The target is the Cache domain-containing protein from Candidatus Venteria ishoeyi.

Target sequence: MRHSIPMKLAWGVLLFLCTNSAWANETPKAMRVFTERYLQETAKHETFVLAVQTQNTLQTSLTSIKQQDTTWRNTPGIDSFMWDLMRNDCALILFNLQQIYPFISEAFVMDQQGALVCLTYKTTDYWQGDEAKFTESYRNGQGAIYYSDAKYDLSTDEIMIQISVPVMSETDAIGVIMFGISLDRWERR

Starting minibinder sequence: SVDAIAERISRALSPRDRRAFKQLFREFREFIRTLAGRGEASEETVFEEFEEFLERFQKFLESQ

Predicted starting complex, target first:
Amino acid sequence: MRHSIPMKLAWGVLLFLCTNSAWANETPKAMRVFTERYLQETAKHETFVLAVQTQNTLQTSLTSIKQQDTTWRNTPGIDSFMWDLMRNDCALILFNLQQIYPFISEAFVMDQQGALVCLTYKTTDYWQGDEAKFTESYRNGQGAIYYSDAKYDLSTDEIMIQISVPVMSETDAIGVIMFGISLDRWERR
Amino acid sequence: SVDAIAERISRALSPRDRRAFKQLFREFREFIRTLAGRGEASEETVFEEFEEFLERFQKFLESQ
């Protein structure tokens, strides 16, 4: 995204950033274009909106969400609660996306509190509400696209970029979809 | 057995659909193994869950 910043201020900011190594971790331009053209539009799908709205209306307490998170984190394998989130209509859409875009190694949808609504691959946590992949995209209902740094993921043995897009209802973000992109598979697309 | 049926189905699929099937079936097997570890995987339960799994895969094929 380009900013209309005064040239003197932009020059100073550019020089400061050039002396730091943060530039080496920027998301590839083609991946940002893909996100803006396809993933952001996909997040408007009515199945995602309905699934997120339905879970938001339950108004589950944060205490209950954190208790479920503790159970989730301590459960080896895939229990019935996890399986139900992996086989619902929301999850079917995510699975279809993985077949169209094989570089999407995992994906999941979160409600307005950061609790999972559906997923393609078992996560470590049920509650994501304190993590950047949720907070930087939900932004208290404002909605933004979030890109992580490239990071090695032990569970998949891949270098991954996390991309979060908000699930929008009108002008408000009501939830977030996270896509885990395998950098290796992206480069071989 | 469920595994034998799944193998026959897998061999009858196109390479693309076989890959998709195997991905979903791996998660299904992990679920069944979890149920079995809890004593909840009677033969009847396993086949009922497998039928639902096949219906989900059929739904996926129809959405292509």

All structures here are predicted by computer, and each effect is calculated at the modelled interface rather than measured.

## Arg56Phe

What does Arg56Phe, in the binder's third helix, do to the starting design?

The variant ranks far worse and is set aside. Arg56 lies against the target's Arg87 and hydrogen-bonds to the backbone of its Met86. Phenylalanine cannot donate that bond, which may be why the binder is no longer placed reliably.

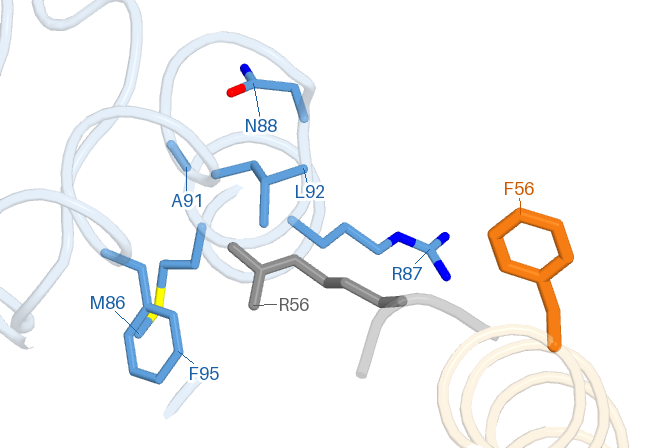
Arg56Phe overlaid on the earlier pose, with the old side chain gray, the new one orange, and target residues including Met86 and Arg87 blue. In every panel, a dashed line is a polar contact in that particular model; the text follows the consensus of the predictions, so the two can differ.

## Glu52Met

How does Glu52Met, a turn earlier in the same helix, fare?

Predicted affinity is higher, making this the best design so far. A salt bridge to the target's Arg87 gives way to methionine packing, plausibly along the arginine's hydrocarbon stem. Elsewhere, binder Glu30 leaves target Gly77 and gains a hydrogen bond to Tyr121, while binder Gln23 loses its bonds to target Gln98 and Gln99, so the benefit may not be purely local.

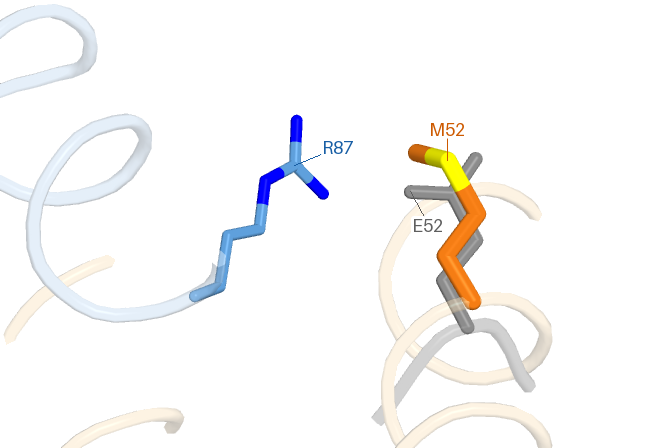
Glu52Met beside the target's Arg87.

## Phe28Met, Arg56Glu and Phe60Asn

What if Phe28Met, in the second helix, is combined with Arg56Glu and Phe60Asn?

The calculation strongly disfavors this variant and finds no dependable bound arrangement. Previously, binder Phe28 met target Trp83, Arg56 bonded to the target backbone at Met86 and Arg87, and Phe60 covered the target's Leu92, Phe95, Asn96 and Gln99. Either lost ring or the reversed charge could be responsible.

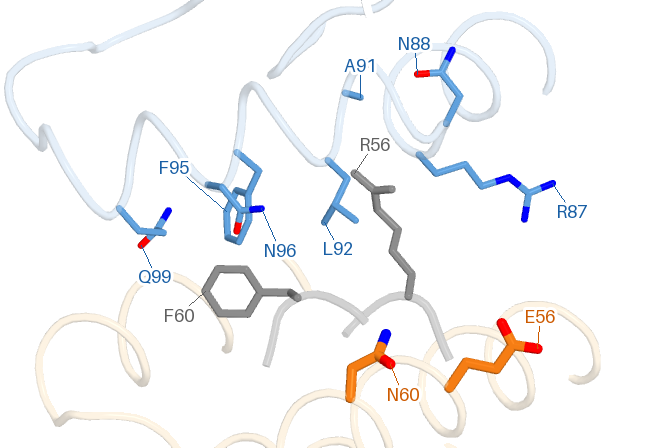
Arg56Glu and Phe60Asn overlaid on the earlier pose, near target Arg87, Leu92 and Phe95.

## Arg38Thr

What comes of Arg38Thr in the binder's second helix?

It is expected to reduce affinity sharply. Arg38 only grazes the target's loop residues Thr75 and Asp79, and the shorter threonine makes no lasting contact. Binder Glu27 and Glu30 also lose hold of target Tyr121. The faint contacts at position 38 do not by themselves explain so large a drop.

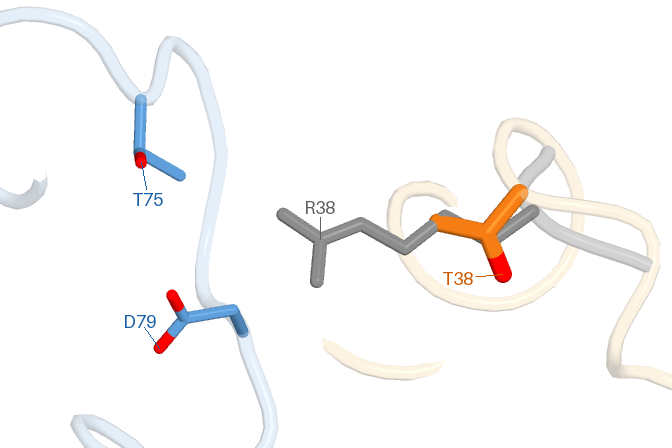
Arg38Thr with the target's Thr75 and Asp79.

## Glu30Ser and Leu35Ile

How do the second-helix swaps Glu30Ser and Leu35Ile perform together?

They rank far worse, leaving the binder's position uncertain. Glu30 rests against target Ile78 and hydrogen-bonds to Tyr121, a reach that serine probably lacks. Binder Leu35 merely brushes target Ser80, though isoleucine, branched near the backbone, may suit the helix less well. The effects cannot be separated.

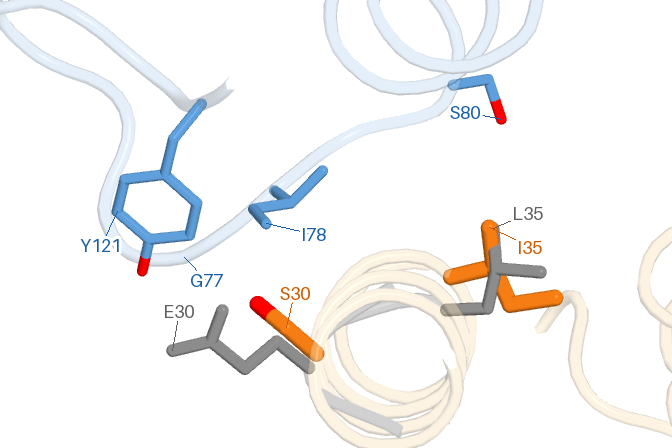
Glu30Ser and Leu35Ile overlaid on the earlier pose, near target Ile78, Ser80 and Tyr121.

## Leu24Val

What is the effect of Leu24Val, also in the second helix?

The swap is predicted to be severely damaging, and no convincing complex emerges. Leu24 sits against the ring of the target's Phe95. Valine is also hydrophobic but shorter and less comfortable in a helix, suggesting that length and shape matter here.

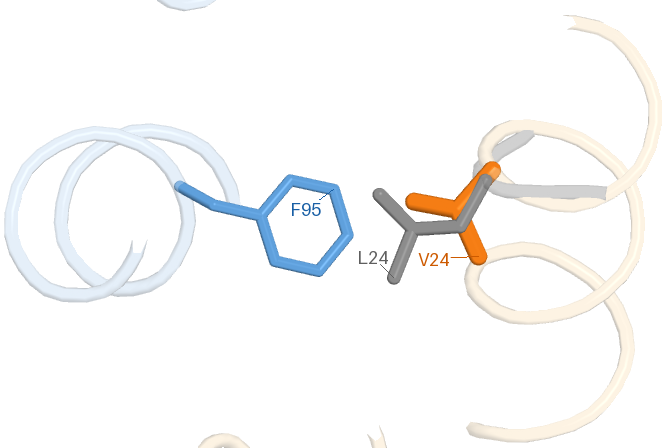
Leu24Val overlaid on the earlier pose, beside target Phe95.

## Glu30Gln, Phe31Thr and Ser63Ala

Where does a variant with Glu30Gln, Phe31Thr and Ser63Ala rank?

It ranks far below the best design so far, with no trustworthy placement. Binder Phe31 spreads over target Ile78, Asp79, Ser80 and Trp83, a patch that threonine is probably too small to cover. However, the variant also removes the charge facing target Tyr121 and the serine lightly touching target Asn96, so no single swap can be blamed.

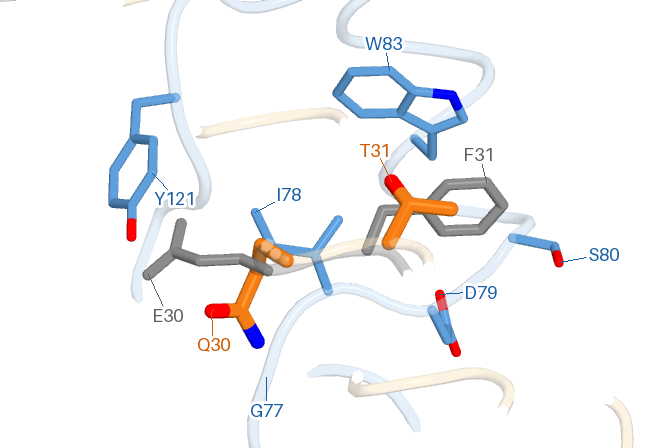
Phe31Thr and Glu30Gln overlaid on the earlier pose, near target Ile78, Trp83 and Tyr121.

## Glu30Leu

What happens with Glu30Leu alone?

Predicted affinity is much lower, and the binding mode is unresolved. Leucine could in principle lie against the target's Ile78, but it cannot hydrogen-bond to Tyr121 as glutamate does. This suggests that the binder needs the carboxylate here as well as the bulk.

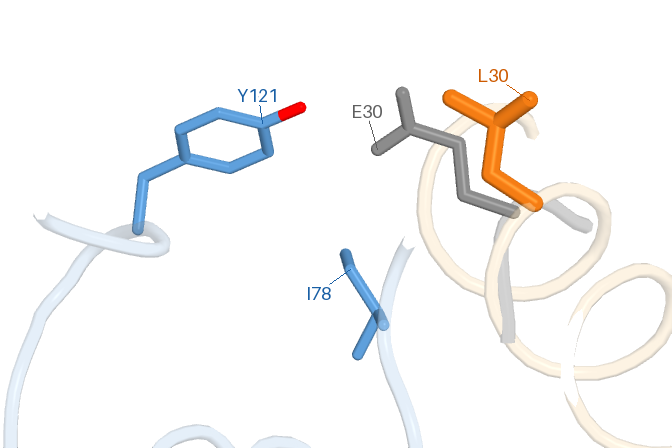
Glu30Leu overlaid on the earlier pose, with target Ile78 and Tyr121.

## Ala20Leu

How does the design respond to Ala20Leu, early in the second helix?

It ranks worse. Leucine keeps alanine's contact with target Phe95 and reaches Gln99. New hydrogen bonds link binder Arg16 to target Asn96, and binder Gln23 to target Gln98 and Gln99. Yet binder Glu27 and Glu30 part from target Tyr121, so the extra bulk may help one end of the interface at greater cost elsewhere.

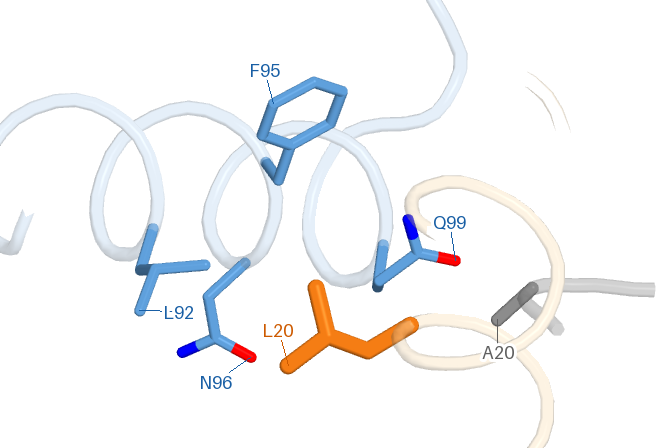
Ala20Leu among the target's Leu92, Phe95, Asn96 and Gln99.

## Glu49Gln and Arg56Lys

What follows from pairing Glu49Gln with Arg56Lys in the third helix?

The pair is strongly disfavored by the calculation. Glu49's salt bridge to target Arg87 disappears, as do Arg56's bonds to the target backbone, and neither replacement holds a steady contact. The binder shifts, giving up contacts with target Leu92, Asn96 and Gln99. Lysine keeps the charge but lacks arginine's broad hydrogen-bonding head, which may contribute.

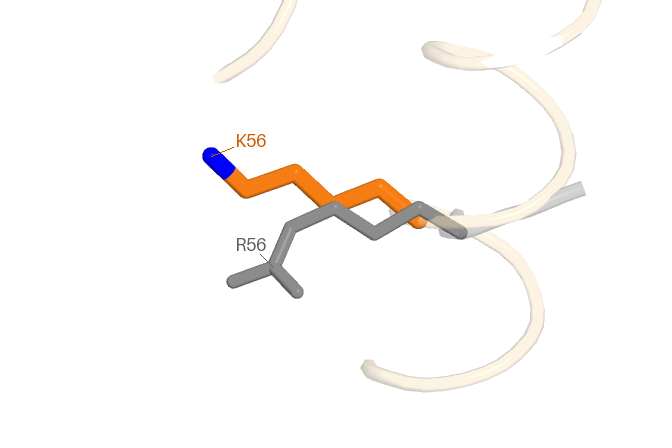
Arg56Lys, with the old binder overlaid on the new pose.

## Ala20Ser and Phe28Tyr

What do Ala20Ser and Phe28Tyr, each adding a hydroxyl, do together?

They are expected to enhance affinity, and both are carried forward. Ser20 stays against target Phe95 and adds a hydrogen bond to Gln99 with little extra bulk. Tyr28 preserves the contact with target Trp83, which now also hydrogen-bonds to binder Glu49. The new bonds plausibly explain the gain, though neither swap is tested alone.

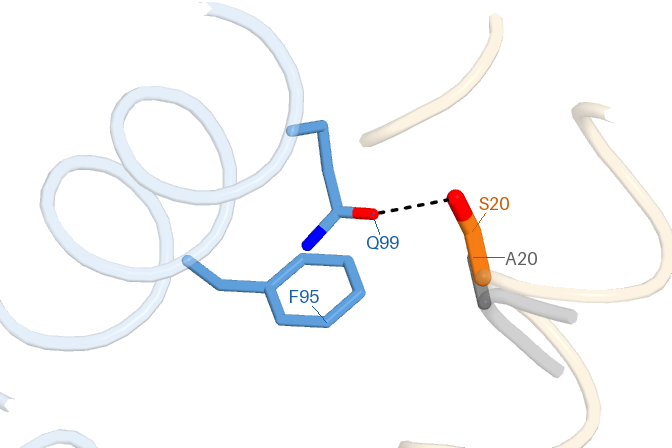
Ala20Ser with the target's Phe95 and Gln99.

## Ser20Pro, Leu24Phe and Phe60Ile

How does the combination of Ser20Pro, Leu24Phe and Phe60Ile compare?

It ranks far worse, and the prediction settles on no clear complex. All the replaced residues touch the target's Phe95. Proline removes the hydroxyl that bonds to target Gln99 and may distort the helix, while the other swaps probably spoil the fit around the ring.

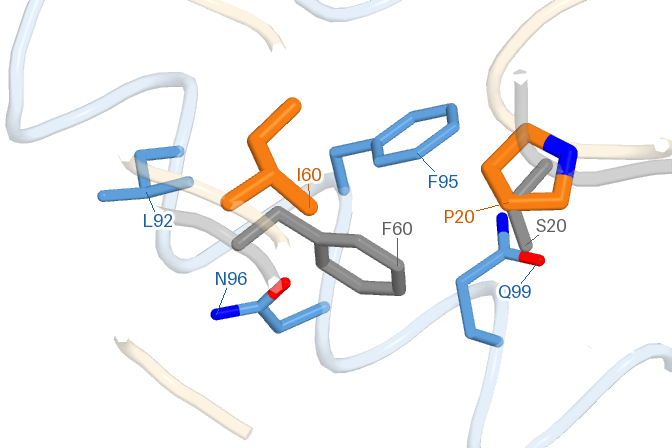
Phe60Ile and Ser20Pro with target Leu92, Phe95, Asn96 and Gln99.

## Glu27Arg

What does the second-helix charge reversal Glu27Arg bring?

Predicted affinity is lower. Arginine meets the same target residues as glutamate, namely Trp83, Met86 and Tyr121. The cost may be indirect, since binder Glu49 loses its hydrogen bond to target Trp83, and binder Gln64 its bond to target Asn96.

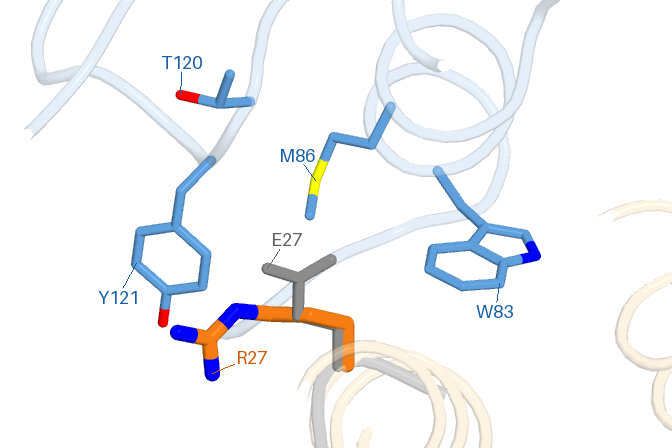
Glu27Arg beside the target's Trp83, Met86 and Tyr121.

## Glu27Val, Phe31Tyr and Glu49Lys

What if Glu27Val, Phe31Tyr and Glu49Lys are made at once?

The set is predicted to be advantageous, giving a new best design so far. Val27 leaves target Trp83 but offers a nonpolar surface to Met86 and Tyr121. Tyr31 keeps the old ring's contacts and adds a hydrogen bond to target Ser80. Lys49 has no stable partner, so the former bonds to target Trp83 and Arg87 appear dispensable in this setting.

Elsewhere, binder Gln23 bonds to target Gln98, binder Arg56 bonds to the backbone of target Ala91, and binder Phe60 regains target Leu92, while binder Gln64 lets go of target Asn96. The credit belongs to the combination.

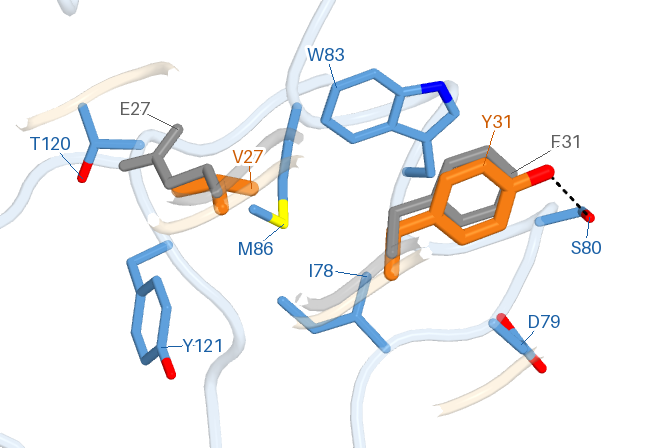
Phe31Tyr and Glu27Val with target Ser80, Trp83, Met86 and Tyr121.

## Glu30Leu, Arg56Trp and Ser63Gln

How do Glu30Leu, Arg56Trp and Ser63Gln fare as a group?

They are expected to reduce affinity greatly. Leu30 keeps target Ile78 but loses Tyr121. Trp56 lies across target Met86, Arg87, Leu92 and Phe95 without arginine's backbone bonds, and Gln63 trades a bond to target Asn96 for glancing contacts. Binder Ser20 and Val27 also slip off target Phe95 and Tyr121, respectively. Broader packing apparently cannot make up for these losses.

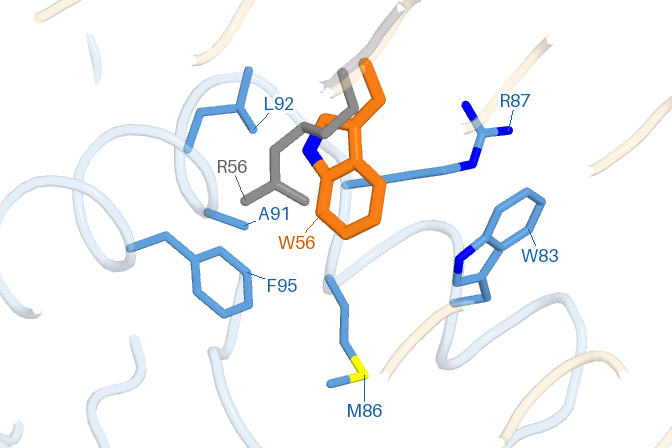
Arg56Trp among target Met86, Arg87, Leu92 and Phe95.

## Val27Ile and Phe60Leu

What is the result of the hydrophobic swaps Val27Ile and Phe60Leu?

The calculation disfavors them. Ile27 extends to target Phe95, but the smaller Leu60 no longer reaches target Gln99. Binder Ser20 also leaves Phe95, and binder Arg56 loses its bond to the target backbone at Ala91. These losses seem to outweigh the added contact, whichever swap causes them.

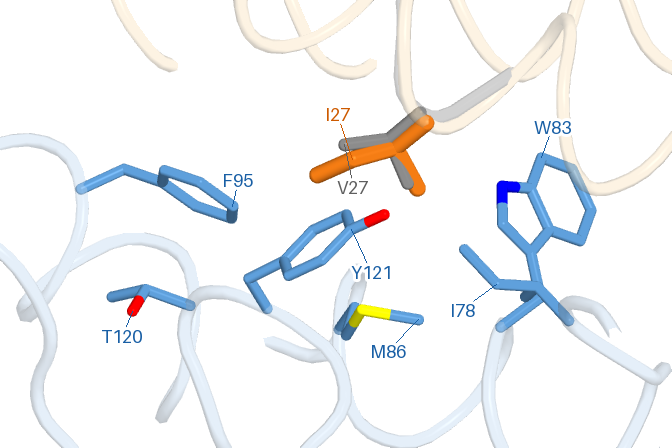
Val27Ile with target Met86, Phe95 and Tyr121.

## Leu24Asn, Arg56Gln and Phe60Tyr

Where do Leu24Asn, Arg56Gln and Phe60Tyr leave the design?

Predicted affinity is far lower, and the binder cannot be positioned with confidence. Asn24 and Tyr60 put polar groups where nonpolar side chains met the target's Phe95, while Gln56 may be too short to bridge the target backbone at Met86 and Ala91. Any of these could contribute.

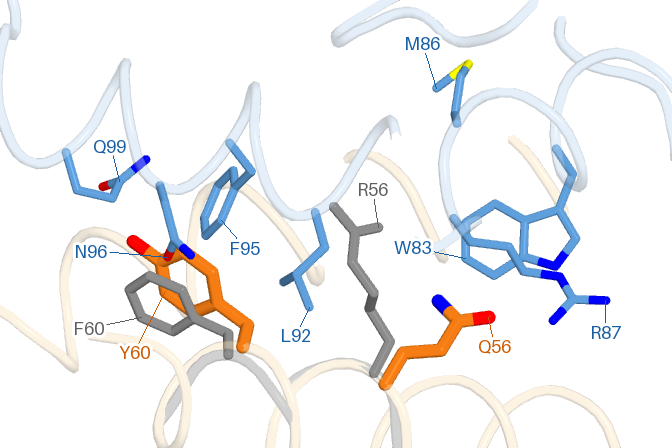
Arg56Gln and Phe60Tyr overlaid on the earlier pose, near target Met86, Leu92 and Phe95.

## The overall best design

The best design carries Ala20Ser, Glu27Val, Phe28Tyr, Phe31Tyr, Glu49Lys and Glu52Met. It ranks far better than the start, and its interface is predicted with confidence.

Final sequence: SVDAIAERISRALSPRDRRSFKQLFRVYREYIRTLAGRGEASEETVFEKFEMFLERFQKFLESQ

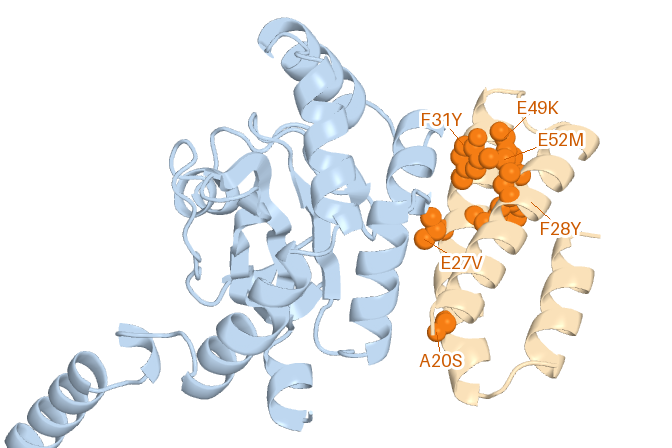
The final complex, with the target pale blue, the binder pale orange and side chains that differ from the start as orange spheres.

## What does this target want from a binder?

On the binder's second helix, the predictions favor a small residue such as serine at position 20 and leucine at 24, both against target Phe95. They favor glutamate at 30, bonded to target Tyr121, and an aromatic ring at 31 over target Ile78 and Trp83, with tyrosine also bonding to Ser80. Valine at 27 suits target Met86 and Tyr121, at least in combination. Binder Gln23 and Thr34 supply further hydrogen bonds but are never varied.

On the third helix, they favor arginine at 56 to grip the target backbone, and phenylalanine at 60 across target Leu92, Phe95, Asn96 and Gln99, although position 60 is only changed alongside others. Binder Lys59 adds a salt bridge to target Asp89, and binder Ser63 a hydrogen bond to target Asn96.

The predictions argue against replacing the binder's Arg56, Glu30, Leu24 or Phe60, and against leucine at 20, arginine at 27 or threonine at 38. Salt bridges to the target's Arg87 appear expendable, but trading the hydrogen bonds at binder positions 30 and 56 for hydrophobic bulk is consistently disfavored.